# Nanobody design against a DUF86 domain-containing protein

The target was a DUF86 domain-containing protein from Alphaproteobacteria.

Target sequence: MVRRSHRLRLLDMAAQMAAIEAAVAGRDADALRQDWLLRSAVERGVEVISEASRHLDPALTAAHPEVPWRRVADIGNWMRHAYEQVDPALILAVVTDHFPALAHAVSVMLAQTPED

Starting nanobody, numbered sequentially along the chain: QVQLVESGGGLVQAGGSLRLSCAASGLTISRYNLGWFRQAPGKEREFVAAILKGGGTIYADSVKGRFTISRDNSKNTQYLQMNSLKPEDTAVYYCAASILDRGGGDRVTRYWGQGTQVTVSS

Predicted complex (target, then binder):
């Protein structure tokens, strides 16, 4: 049960990151600035990923020091802290700079998490 | 002419369900990012849900687990299934579609529906 709910959380994170990466692929900040729908979805998806990361087993996150877990966990607070002035370029930078390492770490964790 | 037409709004008691539809004409929804926004009286419009071109779905925290966005490409229609409705869900709901047009410089094309009222009574 505990491991099943943790696995479901990892699957959700992977799906959200994949959806966001695909949606912003090849876009620049101006495209995101123009597209309220895409920007709103990406902002919310990043917040969902950040929330999910705070609930990961510390033993698993400790195995992946290449991911700045504290910064990932706080990313929603950072965005909300500057949310009236959030630059789409900053949102894209989060996706570009952090999602590849985070997605890789999540994929490794999924391979190590029991399915039952 | 591109047109997005919402339907399925109405009055429902708390705990009830509604399914909103947004029929598109003049565009092929499978090529678009699709979504729903809502606006309650005296409040700013807020994001509700999106189904992105690649099929990924994203939800506002306040509706996750209760609302489901979907699409039917053969009917050129997107849907918002709203379950376990609360008075706080009372708003005008707007469907939306967007696409990045790469011809002649990267330009985003955006379409909005006219809105459908959802009222949830306690």
């Amino acid at each position: 049960m505990v491991r099943r709910s943790h696995r479901l959380r990892l699957l959700d994170m992977a799906a959200q990151m994949a959806a966001i990466e695909a949606a912003v692929a090849g876009r620049d900040a101006d495209a995101l600035r123009q597209d309220w729908l895409l920007r709103s979805a990406v902002e919310r998806g990043v917040e969902v990923i950040s929330e999910a990361s705070r609930h990961l087993d510390p033993a698993l996150t400790a195995a992946h020091p290449e991911v700045p877990w504290r910064r990932v966990a706080d990313i929603g607070n950072w965005m909300r802290h500057a949310y009236e002035q959030v630059d789409p370029a900053l949102i894209l930078a989060v996706v570009t700079d952090h999602f590849p390492a985070l997605a890789h770490a999540v994929s490794v964790m999924l391979a190590q998490t029991p399915e039952d | 002419q591109v047109q997005l037409v919402e339907s399925g709004g109405g009055l429902v008691q708390a705990g009830g369900s509604l399914r909103l539809s947004c029929a598109a004409s003049g565009l092929t929804i499978s090529r678009y990012n699709l979504g729903w926004f809502r606006q309650a009286p005296g409040k700013e419009r807020e994001f509700v849900a999106a189904i992105l071109k690649g099929g990924g779905t994203i939800y506002a925290d306040s509706v996750k687990g209760r609302f489901t966005i979907s699409r039917d490409n053969s009917k050129n229609t997107q849907y918002l299934q709203m379950n376990s409705l609360k008075p706080e869900d009372t708003a005008v709901y707007y469907c939306a579609a967007s696409i990045l047009d790469r011809g002649g410089g990267d330009r985003v094309t955006r379409y909005w529906g006219q809105g459908t009222q959802v009222t949830v009574s306690s």

All structures and outcomes here were predicted by a model, and binding was never measured.

## CDR3 at the target's Gly26 loop

Arg102Tyr, in the binder's CDR3, underperformed the starting baseline in silico. The arginine had hydrogen-bonded to the backbone of target Gly26, whereas tyrosine found no stable partner. Binder Val108 also lost its backbone hydrogen bond to target Gln34.

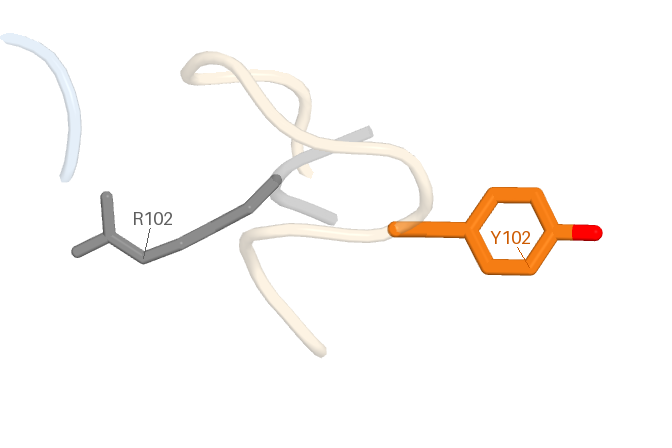
Arg102Tyr with the old binder overlaid on the new pose and no target residue near enough to draw; close-ups show old side chains in gray, new ones in orange and target residues in blue. Dashes in these pictures mark polar contacts in a single prediction; only those that persist from model to model count as bonds in the text.

Arg102Phe underperformed by a wide margin. This ring also made no lasting contact, and the same Val108 bond disappeared. A bulky aromatic here may disturb the rest of CDR3, so arginine stayed.

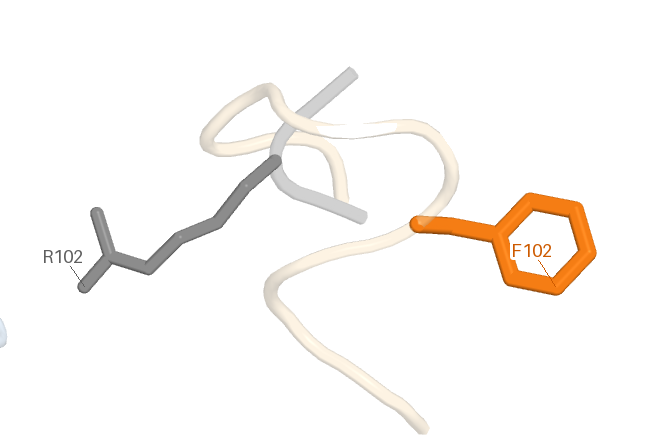
Arg102Phe with the old binder overlaid on the new pose and no target residue near enough to draw.

## CDR2 against the helical face

Leu52Asp, in CDR2, greatly underperformed the baseline. Leucine had rested against target Ala19, and with aspartate the model could not place the binder reliably. Burying a charge against a nonpolar helix surface was probably costly.

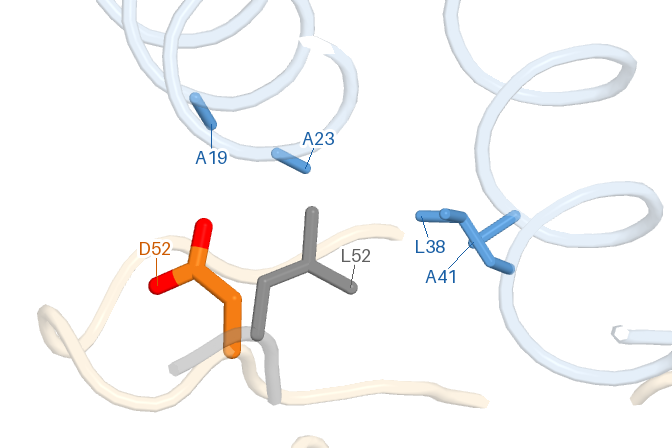
Leu52Asp overlaid on the earlier pose, with target Ala19, Ala23, Leu38 and Ala41.

Leu52Phe also underperformed severely and left the binding mode uncertain. Since phenylalanine is hydrophobic too, the site seems to select for size and shape as well. Leucine was retained.

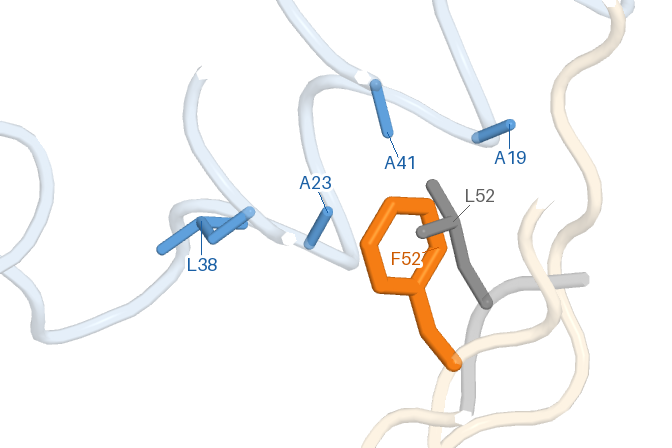
Leu52Phe with target Ala19, Ala23, Leu38 and Ala41.

## CDR3 along target residues 27 to 35

The next trial, Val108Leu, underperformed. Valine had fitted against target Ala31, Gln34 and Asp35, with a backbone hydrogen bond to Gln34. Leucine still touched Gln34 and Asp35 but lost that bond and Ala31, and binder Arg110 lost its own bond to Gln34. The longer side chain probably nudged CDR3 out of position.

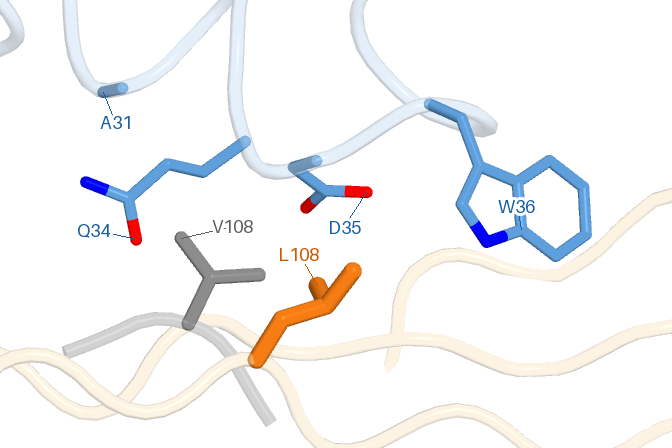
Val108Leu with target Ala31, Gln34, Asp35 and Trp36.

With Leu100Val, the design again underperformed. Leucine had lain against target Arg27, whereas valine made a backbone hydrogen bond to it and touched Ala31. The bond between binder Val108 and target Gln34 was lost, suggesting that the shorter side chain gained its contacts by shifting the loop.

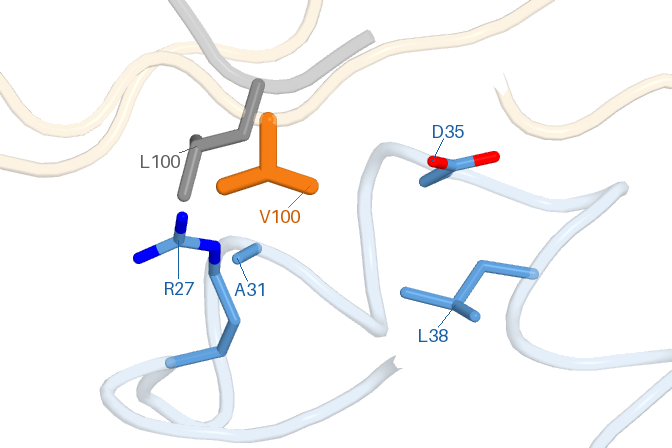
Leu100Val with target Arg27, Ala31, Asp35 and Leu38.

Asp106Leu underperformed heavily in silico. The aspartate had sat near the like charge of target Asp28, yet removing this apparent repulsion gave no dependable complex. The contacts did not explain why, though aspartate may help shape the glycine-rich loop.

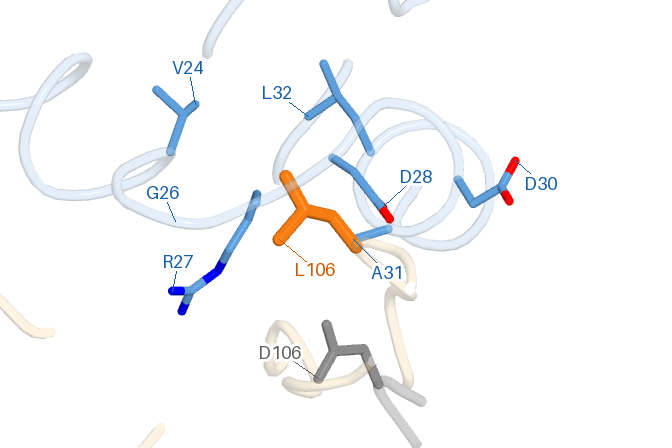
Asp106Leu overlaid on the earlier pose, with target residues including Arg27, Asp28, Asp30 and Ala31.

## CDR2 near target Gln16

Thr57Tyr underperformed the baseline, which was still the starting design. Threonine's backbone had hydrogen-bonded to target Gln16, which tyrosine only grazed. A new contact between binder Asn33 and target Leu37 apparently did not compensate.

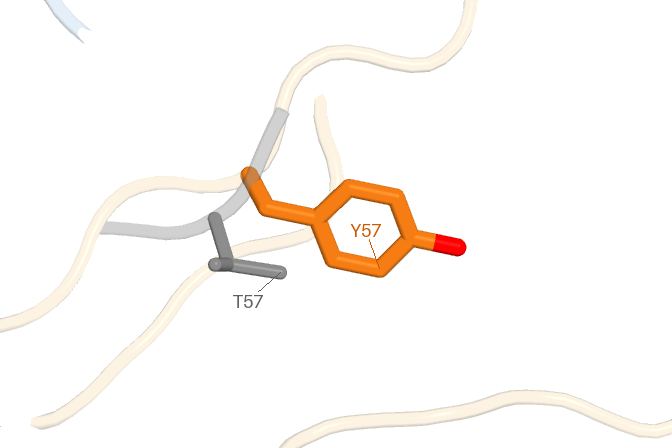
Thr57Tyr, with no target residue near enough to draw.

## CDR3 around target Asp35

Arg110Gln outperformed the baseline in silico and was carried forward. Arginine had hydrogen-bonded to the backbone of target Gln34. Glutamine kept that bond, added another to the backbone of Trp36, and settled against Asp35 and Trp36. Its shorter amide side chain can both donate and accept hydrogen bonds, which probably suited this exposed main chain.

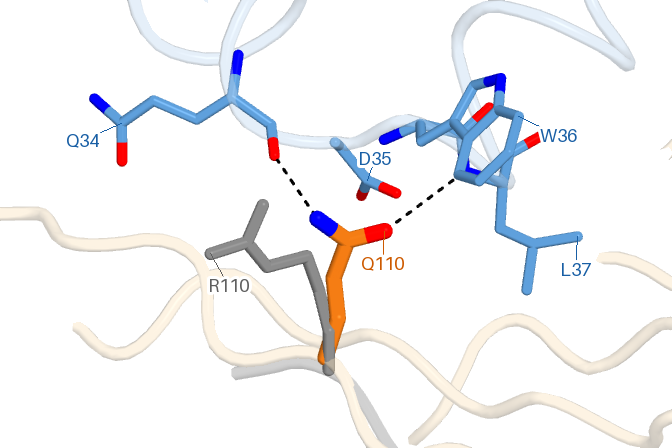
Arg110Gln with target Gln34, Asp35, Trp36 and Leu37.

Ser98Arg underperformed the new baseline by a large margin. Serine had hydrogen-bonded to target Asp35 and touched Leu37. Arginine might in principle pair with the aspartate, but no trustworthy pose emerged, perhaps because there was room only for a small side chain.

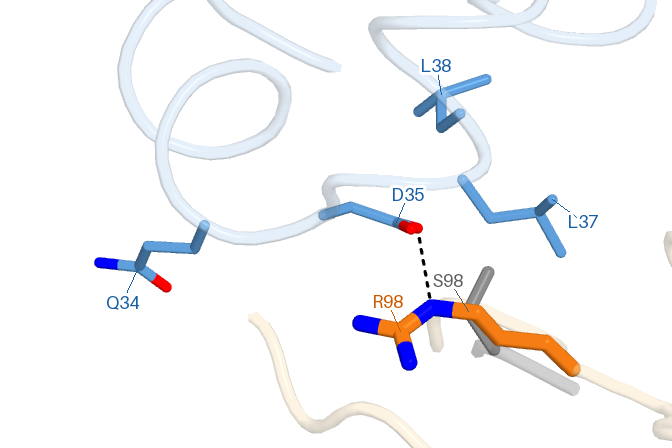
Ser98Arg with target Gln34, Asp35, Leu37 and Leu38.

Leu100Phe performed on a par with the baseline and was not adopted. The ring preserved leucine's contact with target Arg27 and also reached Ala31. Together with the valine result, this suggested that the position needs enough length to lie along Arg27 but gains nothing from further bulk.

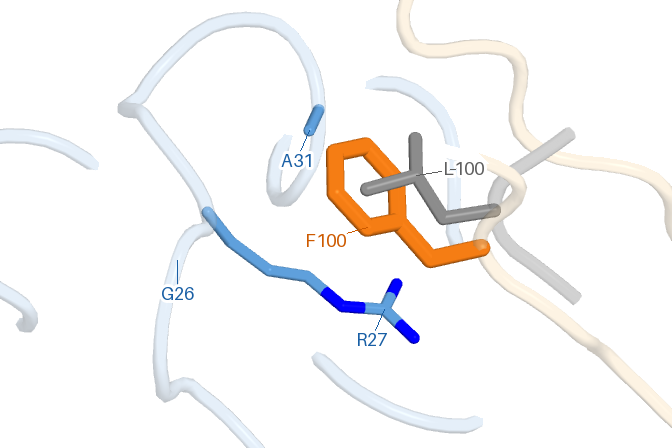
Leu100Phe with target Gly26, Arg27 and Ala31.

Arg107His made no appreciable difference, and arginine stayed. Both side chains only brushed target Gln34, consistent with a peripheral position.

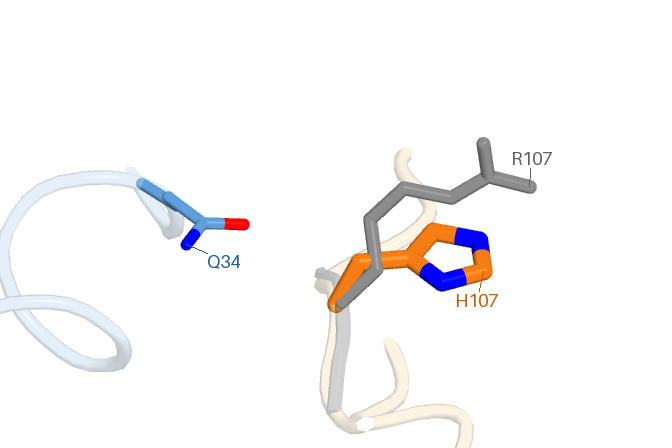
Arg107His with target Gln34.

## CDR2 between the target helices

Ile58Phe outperformed the baseline and replaced it, with Gln110 retained. Isoleucine had contacted target Ala41, Arg44 and Gly45, all on one helix. Phenylalanine gave up Arg44 but reached across to Ala19 and Ile20 on the neighbouring helix. Alanine and glycine leave shallow hollows that a larger hydrophobic group can fill. This seemingly outweighed losses elsewhere, as binder Phe37, Leu52 and Ser98 parted from target Ser40, Ala23 and Leu37, respectively.

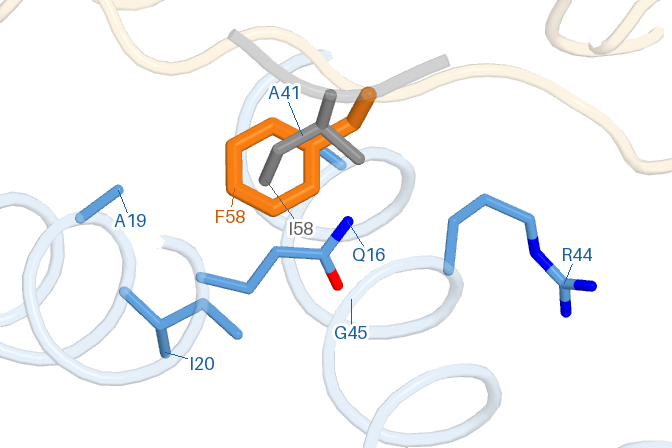
Ile58Phe with target Gln16, Ala19, Ile20, Ala41, Arg44 and Gly45.

## CDR3 beside target Ala25 and Gly26

Arg102Lys roughly matched the updated baseline and was not kept. In this background the arginine only skimmed target Ala25 and Gly26, and lysine likewise just reached Gly26, so little was at stake.

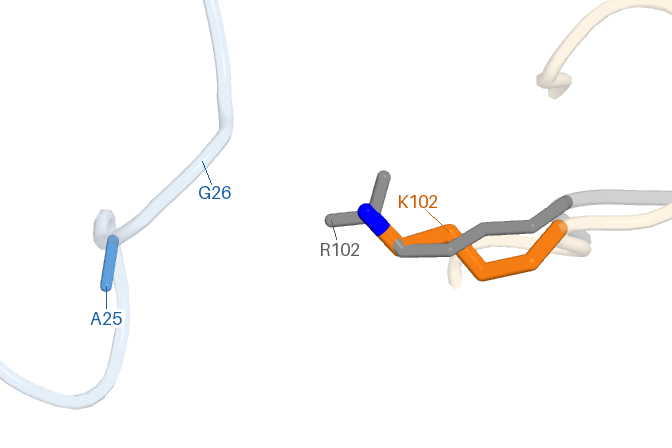
Arg102Lys with target Ala25 and Gly26.

Performance was also level with Arg102Ser, which left the baseline unchanged. Serine had no persistent target contact, and binder Val108 lost touch with target Ala31. Neither charge nor length appeared necessary here. The earlier aromatics may have suffered from their bulk, although they were tested on a different baseline.

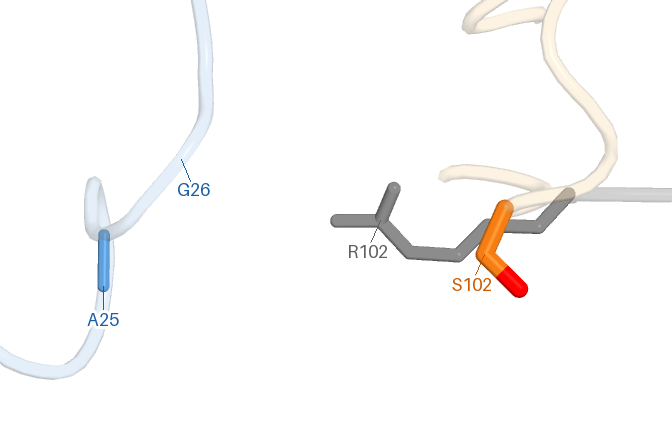
Arg102Ser with target Ala25 and Gly26.

## CDR1 and CDR2 along target residues 37 to 45

Asn33Thr, in CDR1, neither outperformed nor underperformed the baseline and was set aside. Asparagine had made glancing contacts with target Arg27, Asp35, Leu37 and Leu38, whereas threonine sat against Leu37. Binder Phe47 also gained Leu37 while binder Leu52 lost Leu38, so the changes may have cancelled out.

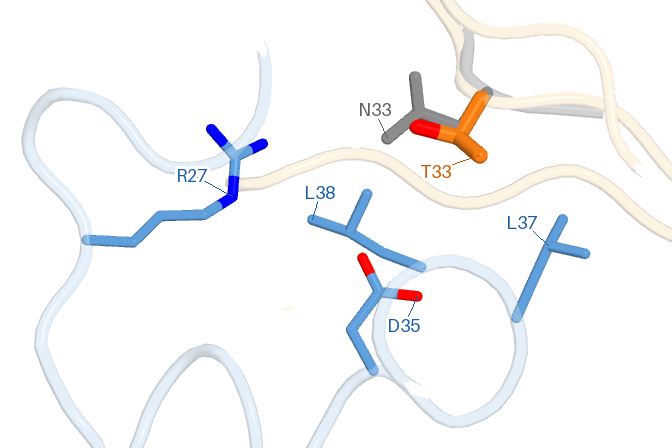
Asn33Thr with target Arg27, Asp35, Leu37 and Leu38.

Phe58Met came out about even in silico, and phenylalanine stayed. Methionine kept target Ala41 and reached Gln16, but gave up Ala19, Ile20 and Gly45. A long, flexible hydrophobic side chain could apparently span the two helices too, so aromaticity did not seem essential.

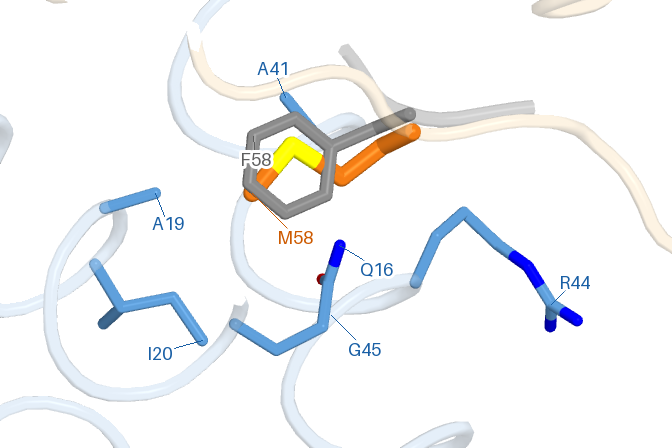
Phe58Met with target Gln16, Ala19, Ile20, Ala41, Arg44 and Gly45.

## The resulting interface

The best design was Ile58Phe/Arg110Gln. It far outperformed the starting nanobody in silico, and its interface was predicted with confidence.

Final sequence: QVQLVESGGGLVQAGGSLRLSCAASGLTISRYNLGWFRQAPGKEREFVAAILKGGGTFYADSVKGRFTISRDNSKNTQYLQMNSLKPEDTAVYYCAASILDRGGGDRVTQYWGQGTQVTVSS

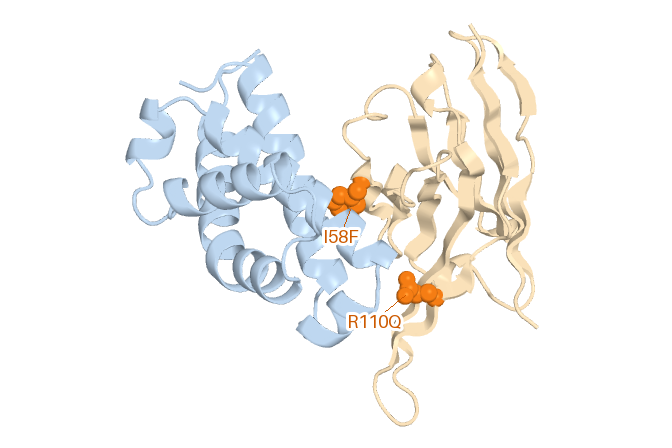
The final complex, with the target in pale blue, the binder in pale orange and the mutated side chains as orange spheres.

## What the predictions favored

On the target's helical face, the predictions favored hydrophobic side chains of the right size. Binder position 58 did best with phenylalanine or methionine, long enough to bridge both helices. Position 52 preferred leucine, which ended up against target Leu38 and Ala41. Binder framework residues Phe37, Arg45, Phe47 and Trp112 covered target Trp36, Leu37, Ser40 and Arg44, but were never mutated.

Around target residues 34 to 36, the predictions favored close-fitting residues that form hydrogen bonds: binder Ser98 to the target's Asp35, Val108 through its backbone to Gln34, and Gln110 to the target main chain. Leucine or phenylalanine at binder position 100 covered target Arg27, while positions 33, 102 and 107 tolerated modest substitutions.

The binder changes to avoid, according to the model, were aspartate or phenylalanine at 52, tyrosine at 57, arginine at 98, valine at 100, aromatics at 102, and leucine at 106 or 108.